# Side-chain changes in a nanobody against a polyvalent protein-associated domain

The target was a large polyvalent protein-associated domain-containing protein from the Microgenomates group, possibly represented here by a single domain.

Target sequence: MAKGKRKSKFDKARDKAHRFYFNKWRGNEKTTPAFGQKIRVTRSGWNHLINPYHKRTKVEQARRFEVLPLARKLLEEAQTFQEHRKDNFGHYFAFVGYVGGRKIKVVVRSKTFHGQKFFFSVMIVL

Starting nanobody, numbered sequentially along the chain: QVQLVESGGGLVQPGRSLRLSCAASGYTSIINLMAWYRQAPGKQRELVASILSSGYTEYADSVKGRFTISRDNGKNTVYLQMNSLKPEDTAVYYCNVRFNGYWGQGTQVTVSS

Predicted structure:
Amino acid sequence: MAKGKRKSKFDKARDKAHRFYFNKWRGNEKTTPAFGQKIRVTRSGWNHLINPYHKRTKVEQARRFEVLPLARKLLEEAQTFQEHRKDNFGHYFAFVGYVGGRKIKVVVRSKTFHGQKFFFSVMIVL
Amino acid sequence: QVQLVESGGGLVQPGRSLRLSCAASGYTSIINLMAWYRQAPGKQRELVASILSSGYTEYADSVKGRFTISRDNGKNTVYLQMNSLKPEDTAVYYCNVRFNGYWGQGTQVTVSS
């Protein structure tokens, strides 16, 4: 596969995050303290993470790719979530913490409150 | 070491009430999620009710309107008020915290004529 002559910094960050997500994290999820279950990492979660309709700059999106491994660390270590909301599509649990010198928020989603949990998003908290 | 102590079970007639309590010790901070499960003979353990420190609750459909979960955050204690008890509510009731697999010995609730 040819990627042309030179990749942008954004493309490098995205490709590194993609390899981490699909090769290191997905299929290697650990049981998490907050839920007593593995939080599943899926293609749908990746597609949500890269969704172009969020109108982020490439710099902002590259930063989210950069902290993706920290999202895994936060979910594996955190004893509980800090925020919860419900809508017609399910439940959302937000984990907020400092990992690797960064304050980040990781959102986990489920269809039912006690059901299977899925990685949904990560963002840097200013 | 985390310890969970359930109390308040007993033998009661249908239509009567019981109040269960569970105190959690060995924690240094408020426990966000506390829950009651039950297990009848020959059946799988099932969620009855859960409550977050924020006050958000979830109930099994079979107990909605009859059971009320509540908590005292300062004591890390969860309660289950069980009204209008039915024979189908007969089970060992367990409290649980954080989905982390810590269970007490449970408290027996028997609803029979």

All structures and binding effects described here were obtained by computation, not by measurement.

## Side chains of the three CDRs

With Phe99Tyr in CDR3, the variant was predicted to roughly match the baseline, the starting nanobody, as a binder. Phenylalanine had packed against the target's Phe35 and His114. Tyrosine kept that packing, reached the target's Ala34 and added a hydrogen bond to His114. These extra contacts brought no clear gain, and the mutation was not retained.

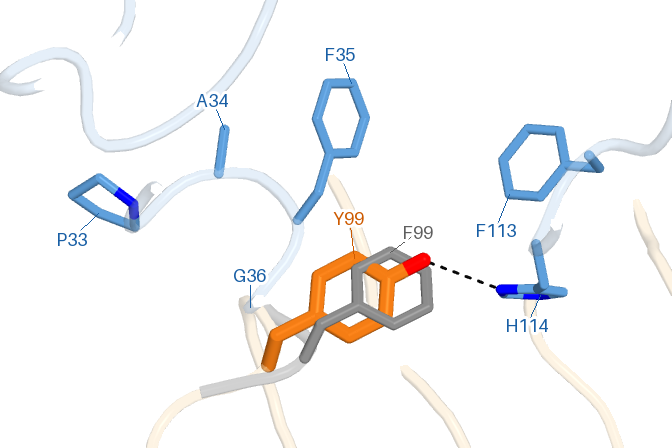
Phe99Tyr beside the target's Ala34, Phe35 and His114, with the old side chain in gray, the new one in orange and target residues in blue. Only one of the repeated predictions is pictured each time, with dashes for its possible hydrogen bonds; some don't hold up in repeat predictions, and the text doesn't count them.

The predicted effect of Leu52Phe in CDR2 on binding was strongly unfavorable. Leucine had nestled among the target's Phe81, His84 and Phe113, whereas the variant could not be docked reliably. Aromatic neighbors might seem to invite another ring, but the space probably suited the smaller, branched side chain.

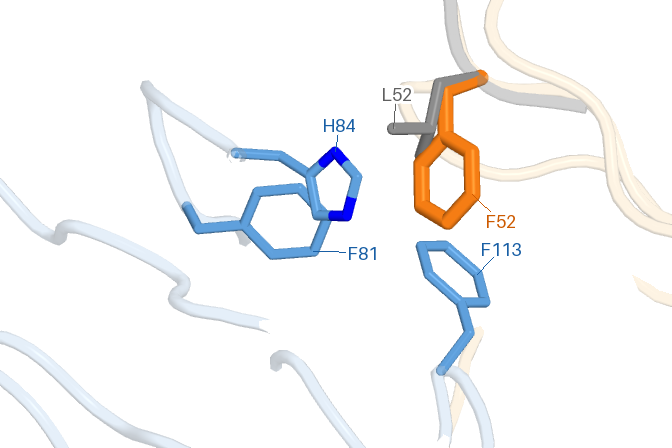
Leu52Phe, laid onto the baseline pose, with the target's Phe81, His84 and Phe113.

For Ser29Phe in CDR1, the computation gave much weaker binding. Serine had made no consistent contact with the target, yet the variant lacked a dependable binding mode. Lost contacts could not explain this, although a bulky residue might have altered the shape of the loop.

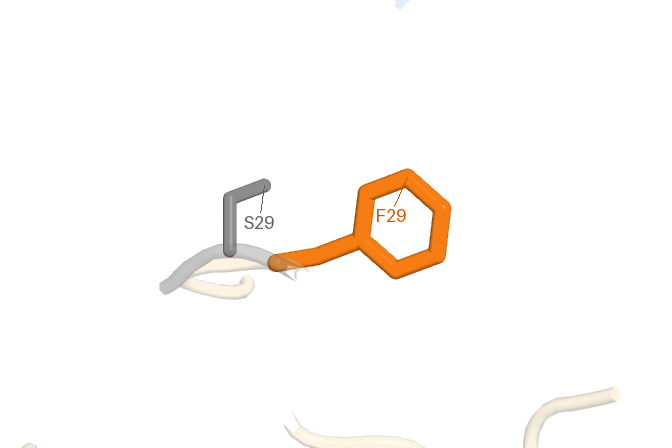
Ser29Phe, laid onto the baseline pose, with no target residue near enough to be drawn.

When Phe99Ile was applied, predicted binding fell sharply. The ring had rested against the target's Phe35 and His114, and with isoleucine no trustworthy complex emerged. Hydrophobicity alone was apparently insufficient, perhaps because a β-branched side chain lacks the reach and flat face of a benzene ring.

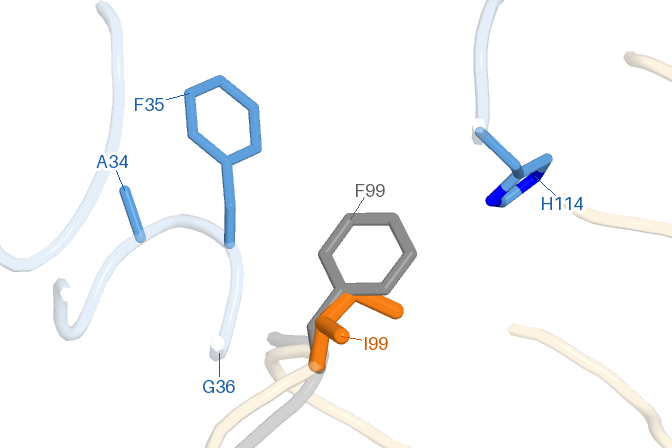
Phe99Ile, laid onto the baseline pose, with the target's Ala34, Phe35, Gly36 and His114.

Against Tyr56Asp in CDR2, the baseline was predicted to remain by far the better binder. Tyrosine had lain across the target's His84, His91 and Phe113, while the variant's placement was uncertain. A short carboxylate probably could not cover the same surface. The starting nanobody remained the baseline.

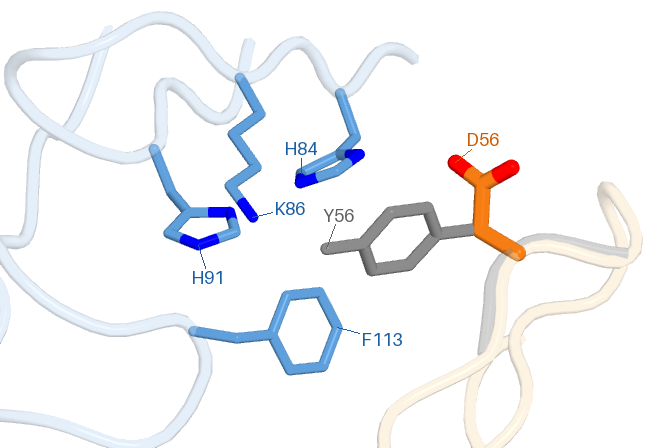
Tyr56Asp, laid onto the baseline pose, with the target's His84, Lys86, His91 and Phe113.

## CDR3 and position 56 of CDR2

The computed effect of Arg98Asn/Phe99Tyr on binding was favorable, and this variant became the baseline. Arginine had only grazed the target's Pro33, Ala34 and Gln79, and asparagine made similarly slight contact with Pro33, Ala34 and Thr80. The binder's Tyr99 kept the packing against the target's Phe35 and His114 and hydrogen-bonded to the latter. Since Phe99Tyr alone had made little difference, Arg98Asn presumably contributed, but whether it needed the tyrosine was not tested.

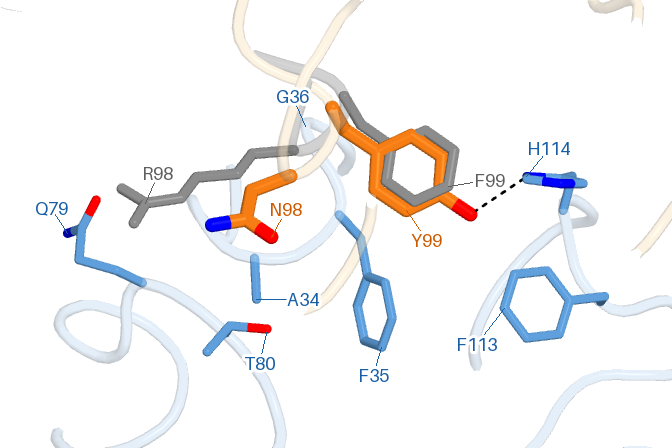
Arg98Asn/Phe99Tyr with the target's Ala34, Phe35, Gln79, Thr80 and His114.

Modelling of Tyr56Leu gave far weaker binding. In this baseline, tyrosine touched the target's Lys86 as well as His84, His91 and Phe113. The leucine variant had no well-defined position on the target, suggesting that a nonpolar side chain was no more able than aspartate to stand in for tyrosine.

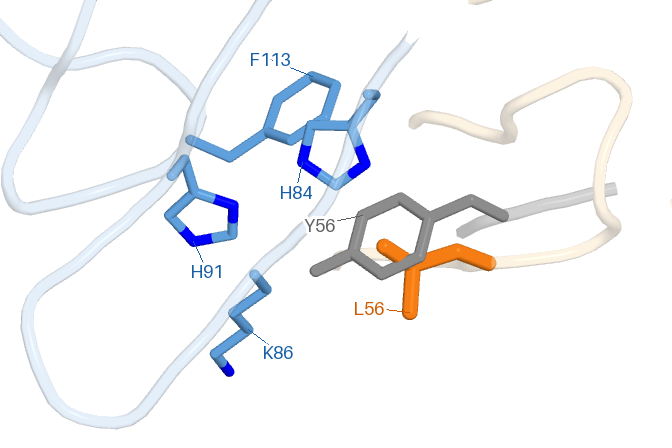
Tyr56Leu with the target's His84, Lys86, His91 and Phe113.

With Tyr99Asp applied, expected binding dropped steeply. Tyrosine had supplied packing against the target's Phe35 and His114 and a hydrogen bond to His114, but no reliable complex was obtained with aspartate. Although a carboxylate can accept hydrogen bonds, the loss of the ring probably mattered more, and burying a charge is costly.

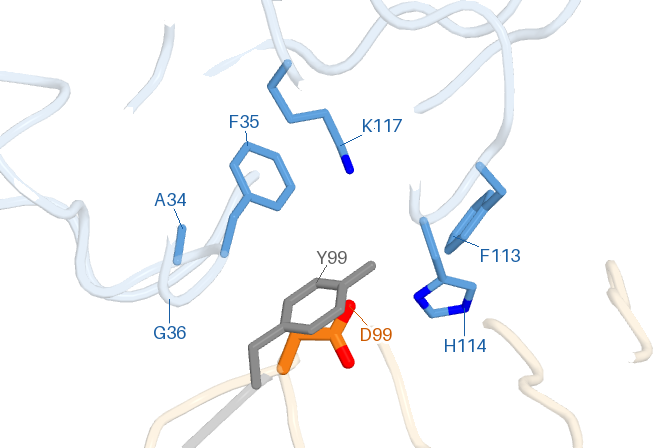
Tyr99Asp with the target's Phe35, His114 and Lys117.

Once Gly101Arg was introduced in CDR3, the baseline was outperformed in predicted binding. Neither glycine nor arginine touched the target consistently, so contacts did not account for the gain. Replacing a flexible glycine may have restrained the loop. The mutation joined Asn98 and Tyr99 in the new baseline.

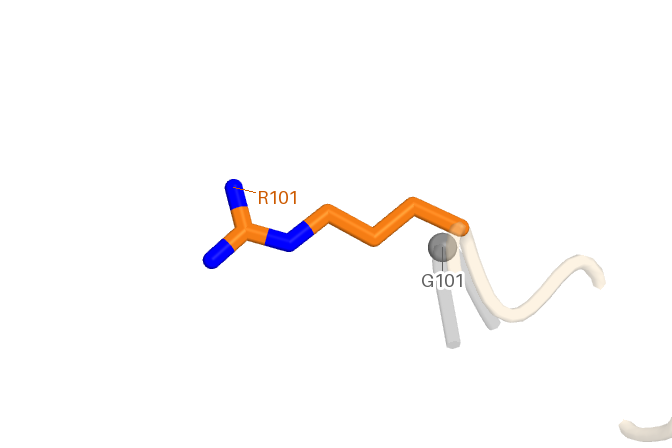
Gly101Arg, with no target residue near enough to be drawn.

## Around the target's Phe113 and His114

The predicted effect of Ser50Tyr/Tyr99Arg was highly unfavorable. The binder's Ser50, in CDR2, and Tyr99 had both hydrogen-bonded to the target's His114, with Tyr99 also packing against it and the target's Phe35. The double mutant could not be positioned with confidence. Crowding at position 50 and loss of the ring at 99 were both plausible causes, and could not be separated.

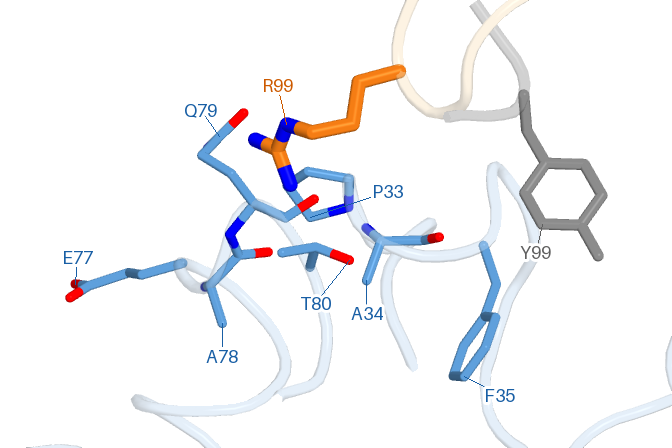
The Tyr99Arg mutation of this variant, laid onto the baseline pose, with the target's Pro33, Ala34, Phe35 and Gln79.

For Glu58Phe in CDR2, computed binding was much weaker. Glutamate had packed against the target's Phe113, as its methylene groups allow despite its charged tip. Phenylalanine left the binding mode unresolved. The rigid ring may have fitted poorly, or the carboxylate may have complemented this lysine- and arginine-rich target.

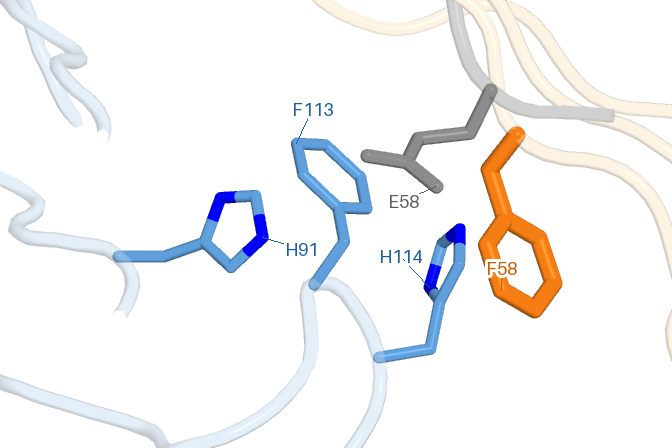
Glu58Phe with the target's His91, Phe113 and His114.

When Leu52Phe was applied to the baseline carrying the CDR3 mutations, predicted binding again went down sharply. Leucine still sat among the target's Phe81, His84 and Phe113, and phenylalanine again gave no credible complex. The same result in both backgrounds supported the idea of a snug local fit.

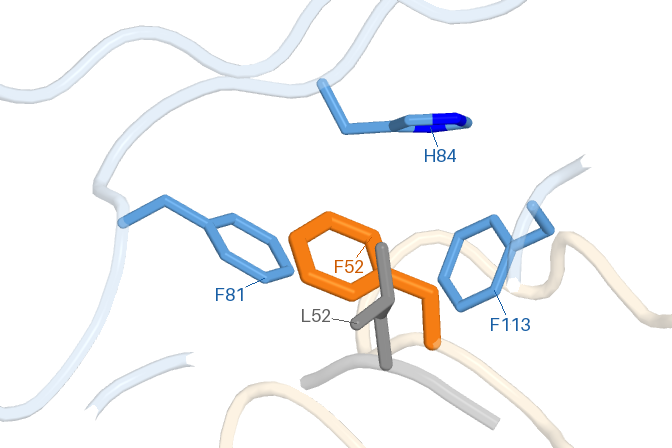
Leu52Phe with the target's Phe81, His84 and Phe113.

Compared with Tyr56Phe, the baseline was predicted to be much the better binder. Tyrosine had packed against the target's His84, Lys86 and Phe113, and removing just its hydroxyl left the variant without a settled orientation. The ring alone therefore seemed insufficient. No hydrogen bond had been identified for that hydroxyl, so the contacts did not explain its importance.

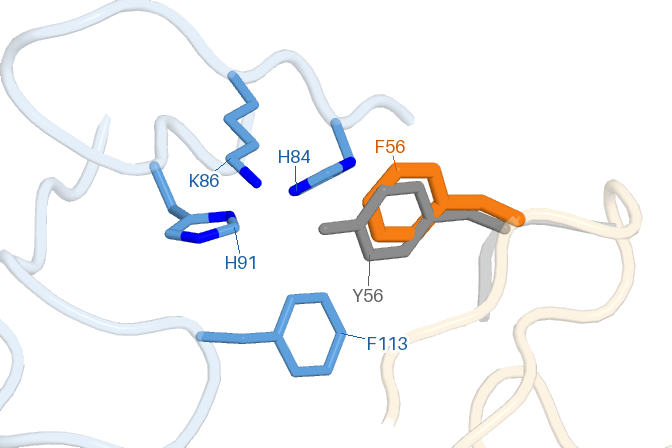
Tyr56Phe with the target's His84, Lys86, His91 and Phe113.

## CDR3 and its CDR2 neighbor at His114 of the target

The modelled effect of Asn100Arg in CDR3 on binding was favorable. Asparagine had formed no lasting contact, whereas arginine hydrogen-bonded to the backbone of the target's Pro33 and Gln79 and to the Gln79 side chain. Its length and its guanidinium group, a versatile hydrogen-bond donor, probably let it reach oxygens that asparagine could not. The baseline now carried Asn98, Tyr99, Arg100 and Arg101.

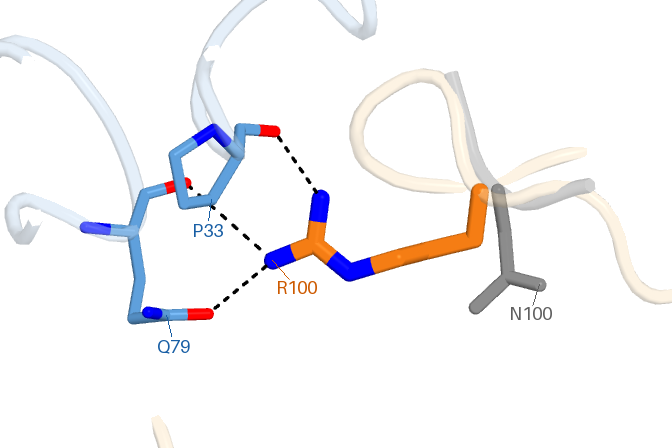
Asn100Arg with the target's Pro33 and Gln79.

The computation for Tyr99His gave far weaker binding. Histidine still packed against the target's Phe35 but lost both the packing and the hydrogen bond with His114. Because phenylalanine had served about as well as tyrosine, the likelier problem was that the smaller, more polar ring could not bridge the two target residues.

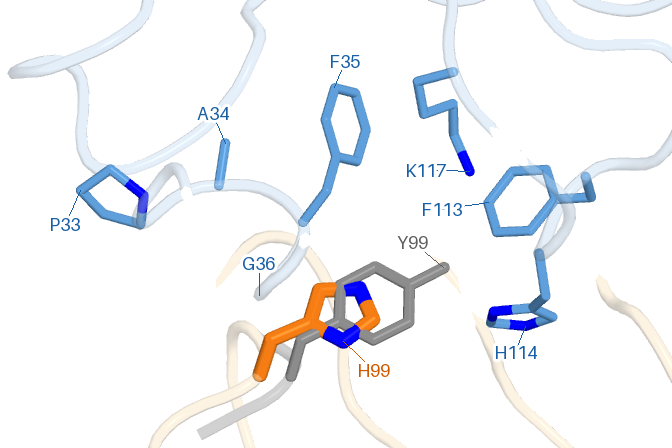
Tyr99His with the target's Phe35, Phe113 and His114.

With Ser50Arg applied, predicted binding fell steeply. Serine had hydrogen-bonded to the target's His114, and the arginine variant could not be docked convincingly. Arginine is also a hydrogen-bond donor, but a site within reach of a short serine probably had no room for so long a side chain.

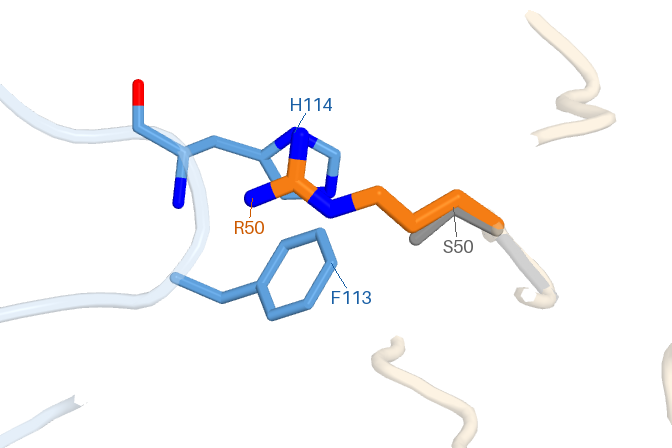
Ser50Arg, laid onto the baseline pose, with the target's Phe113 and His114.

Against Asn98Ile/Arg101Gly, the baseline remained much the stronger predicted binder. Asparagine had brushed the target's Pro33, Ala34 and Thr80, while isoleucine brushed only Ala34, and position 101 made no regular contact in either form. The binder's Arg100, although unchanged, lost its hydrogen bonds to the target's Pro33 and Gln79. Its neighbors thus appeared to help position it, though neither mutation could be singled out.

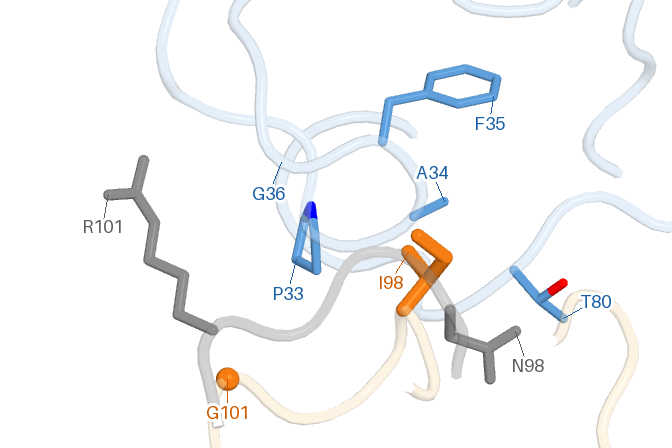
Asn98Ile/Arg101Gly with the target's Pro33, Ala34 and Thr80.

## CDR2 and CDR1 against the target's aromatic residues

The predicted effect of Ser50Thr was unfavorable, though less severe than that of Ser50Arg. Threonine kept the hydrogen bond to the target's His114 and added packing against Phe113 and His114. More contact did not mean a better fit, and even one extra methyl group may have crowded the site.

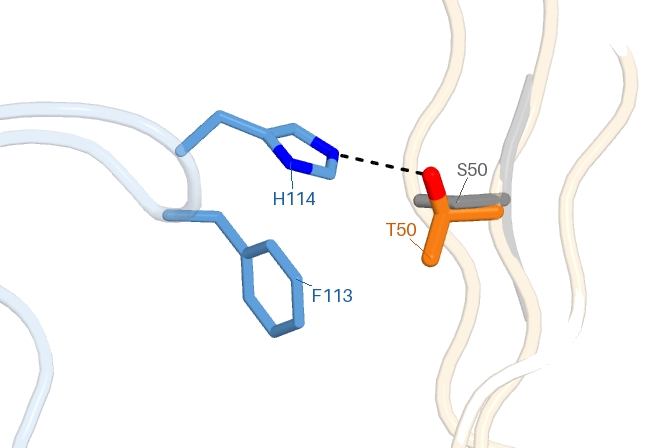
Ser50Thr with the target's Phe113 and His114.

For Leu33Ile/Tyr56Thr, computed binding was far weaker. The binder's Leu33, in CDR1, had packed against the target's Phe113, and its Tyr56 against the target's His84, His91 and Phe113. The variant yielded no dependable complex. Losing the tyrosine could have been enough, given the other substitutions there, so the effect of Leu33Ile remained unknown.

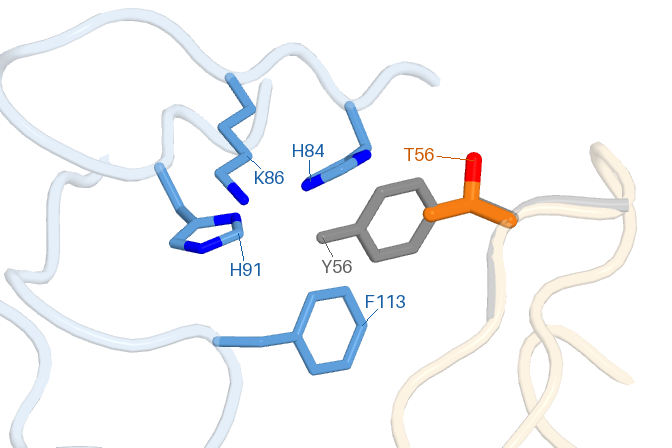
The Tyr56Thr mutation of this variant, laid onto the baseline pose, with the target's His84, Lys86, His91 and Phe113.

## The interface as a whole

The best design overall carried Arg98Asn/Phe99Tyr/Asn100Arg/Gly101Arg, all in CDR3. It had a confidently modelled interface and was predicted to bind far better than the starting nanobody.

Final sequence: QVQLVESGGGLVQPGRSLRLSCAASGYTSIINLMAWYRQAPGKQRELVASILSSGYTEYADSVKGRFTISRDNGKNTVYLQMNSLKPEDTAVYYCNVNYRRYWGQGTQVTVSS

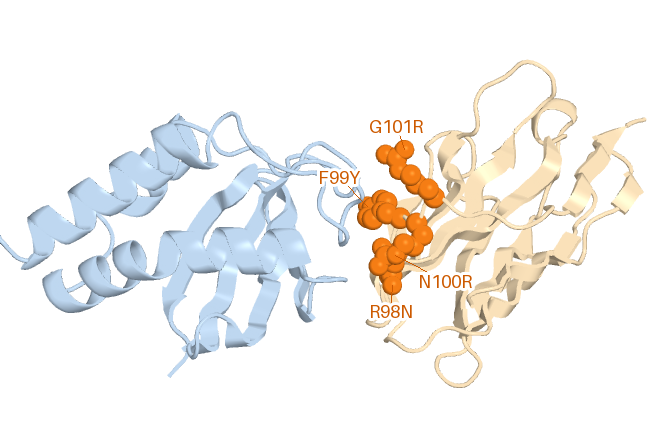
The whole final complex, with the target in pale blue, the binder in pale orange and the side chains that differ from the start as orange spheres.

The predictions favored a binder that fitted closely around the target's Phe113 and His114. On the binder, Leu33, Leu52, Tyr56 and Glu58 packed against the first, while framework Leu47, Ser50 and Tyr99 met the second. The binder's Asn32, which was never varied, hydrogen-bonded to the target's Thr80 and the backbone of Phe81.

The preferred binder side chains were a small serine at 50, leucine rather than phenylalanine at 52, tyrosine specifically at 56, and glutamate rather than phenylalanine at 58. Position 99 called for a six-membered aromatic ring spanning the target's Phe35 and His114. Beside it, the models favored arginine at 100, reaching the target's Pro33 and Gln79, flanked by asparagine at 98 and arginine at 101.

The changes to avoid, by these predictions, were added bulk at binder positions 29, 50, 52 and 58, replacement of Tyr56, and smaller or nonaromatic residues at 99. Every predicted gain involved CDR3 residues that had made little or no contact, while the established packing was preserved.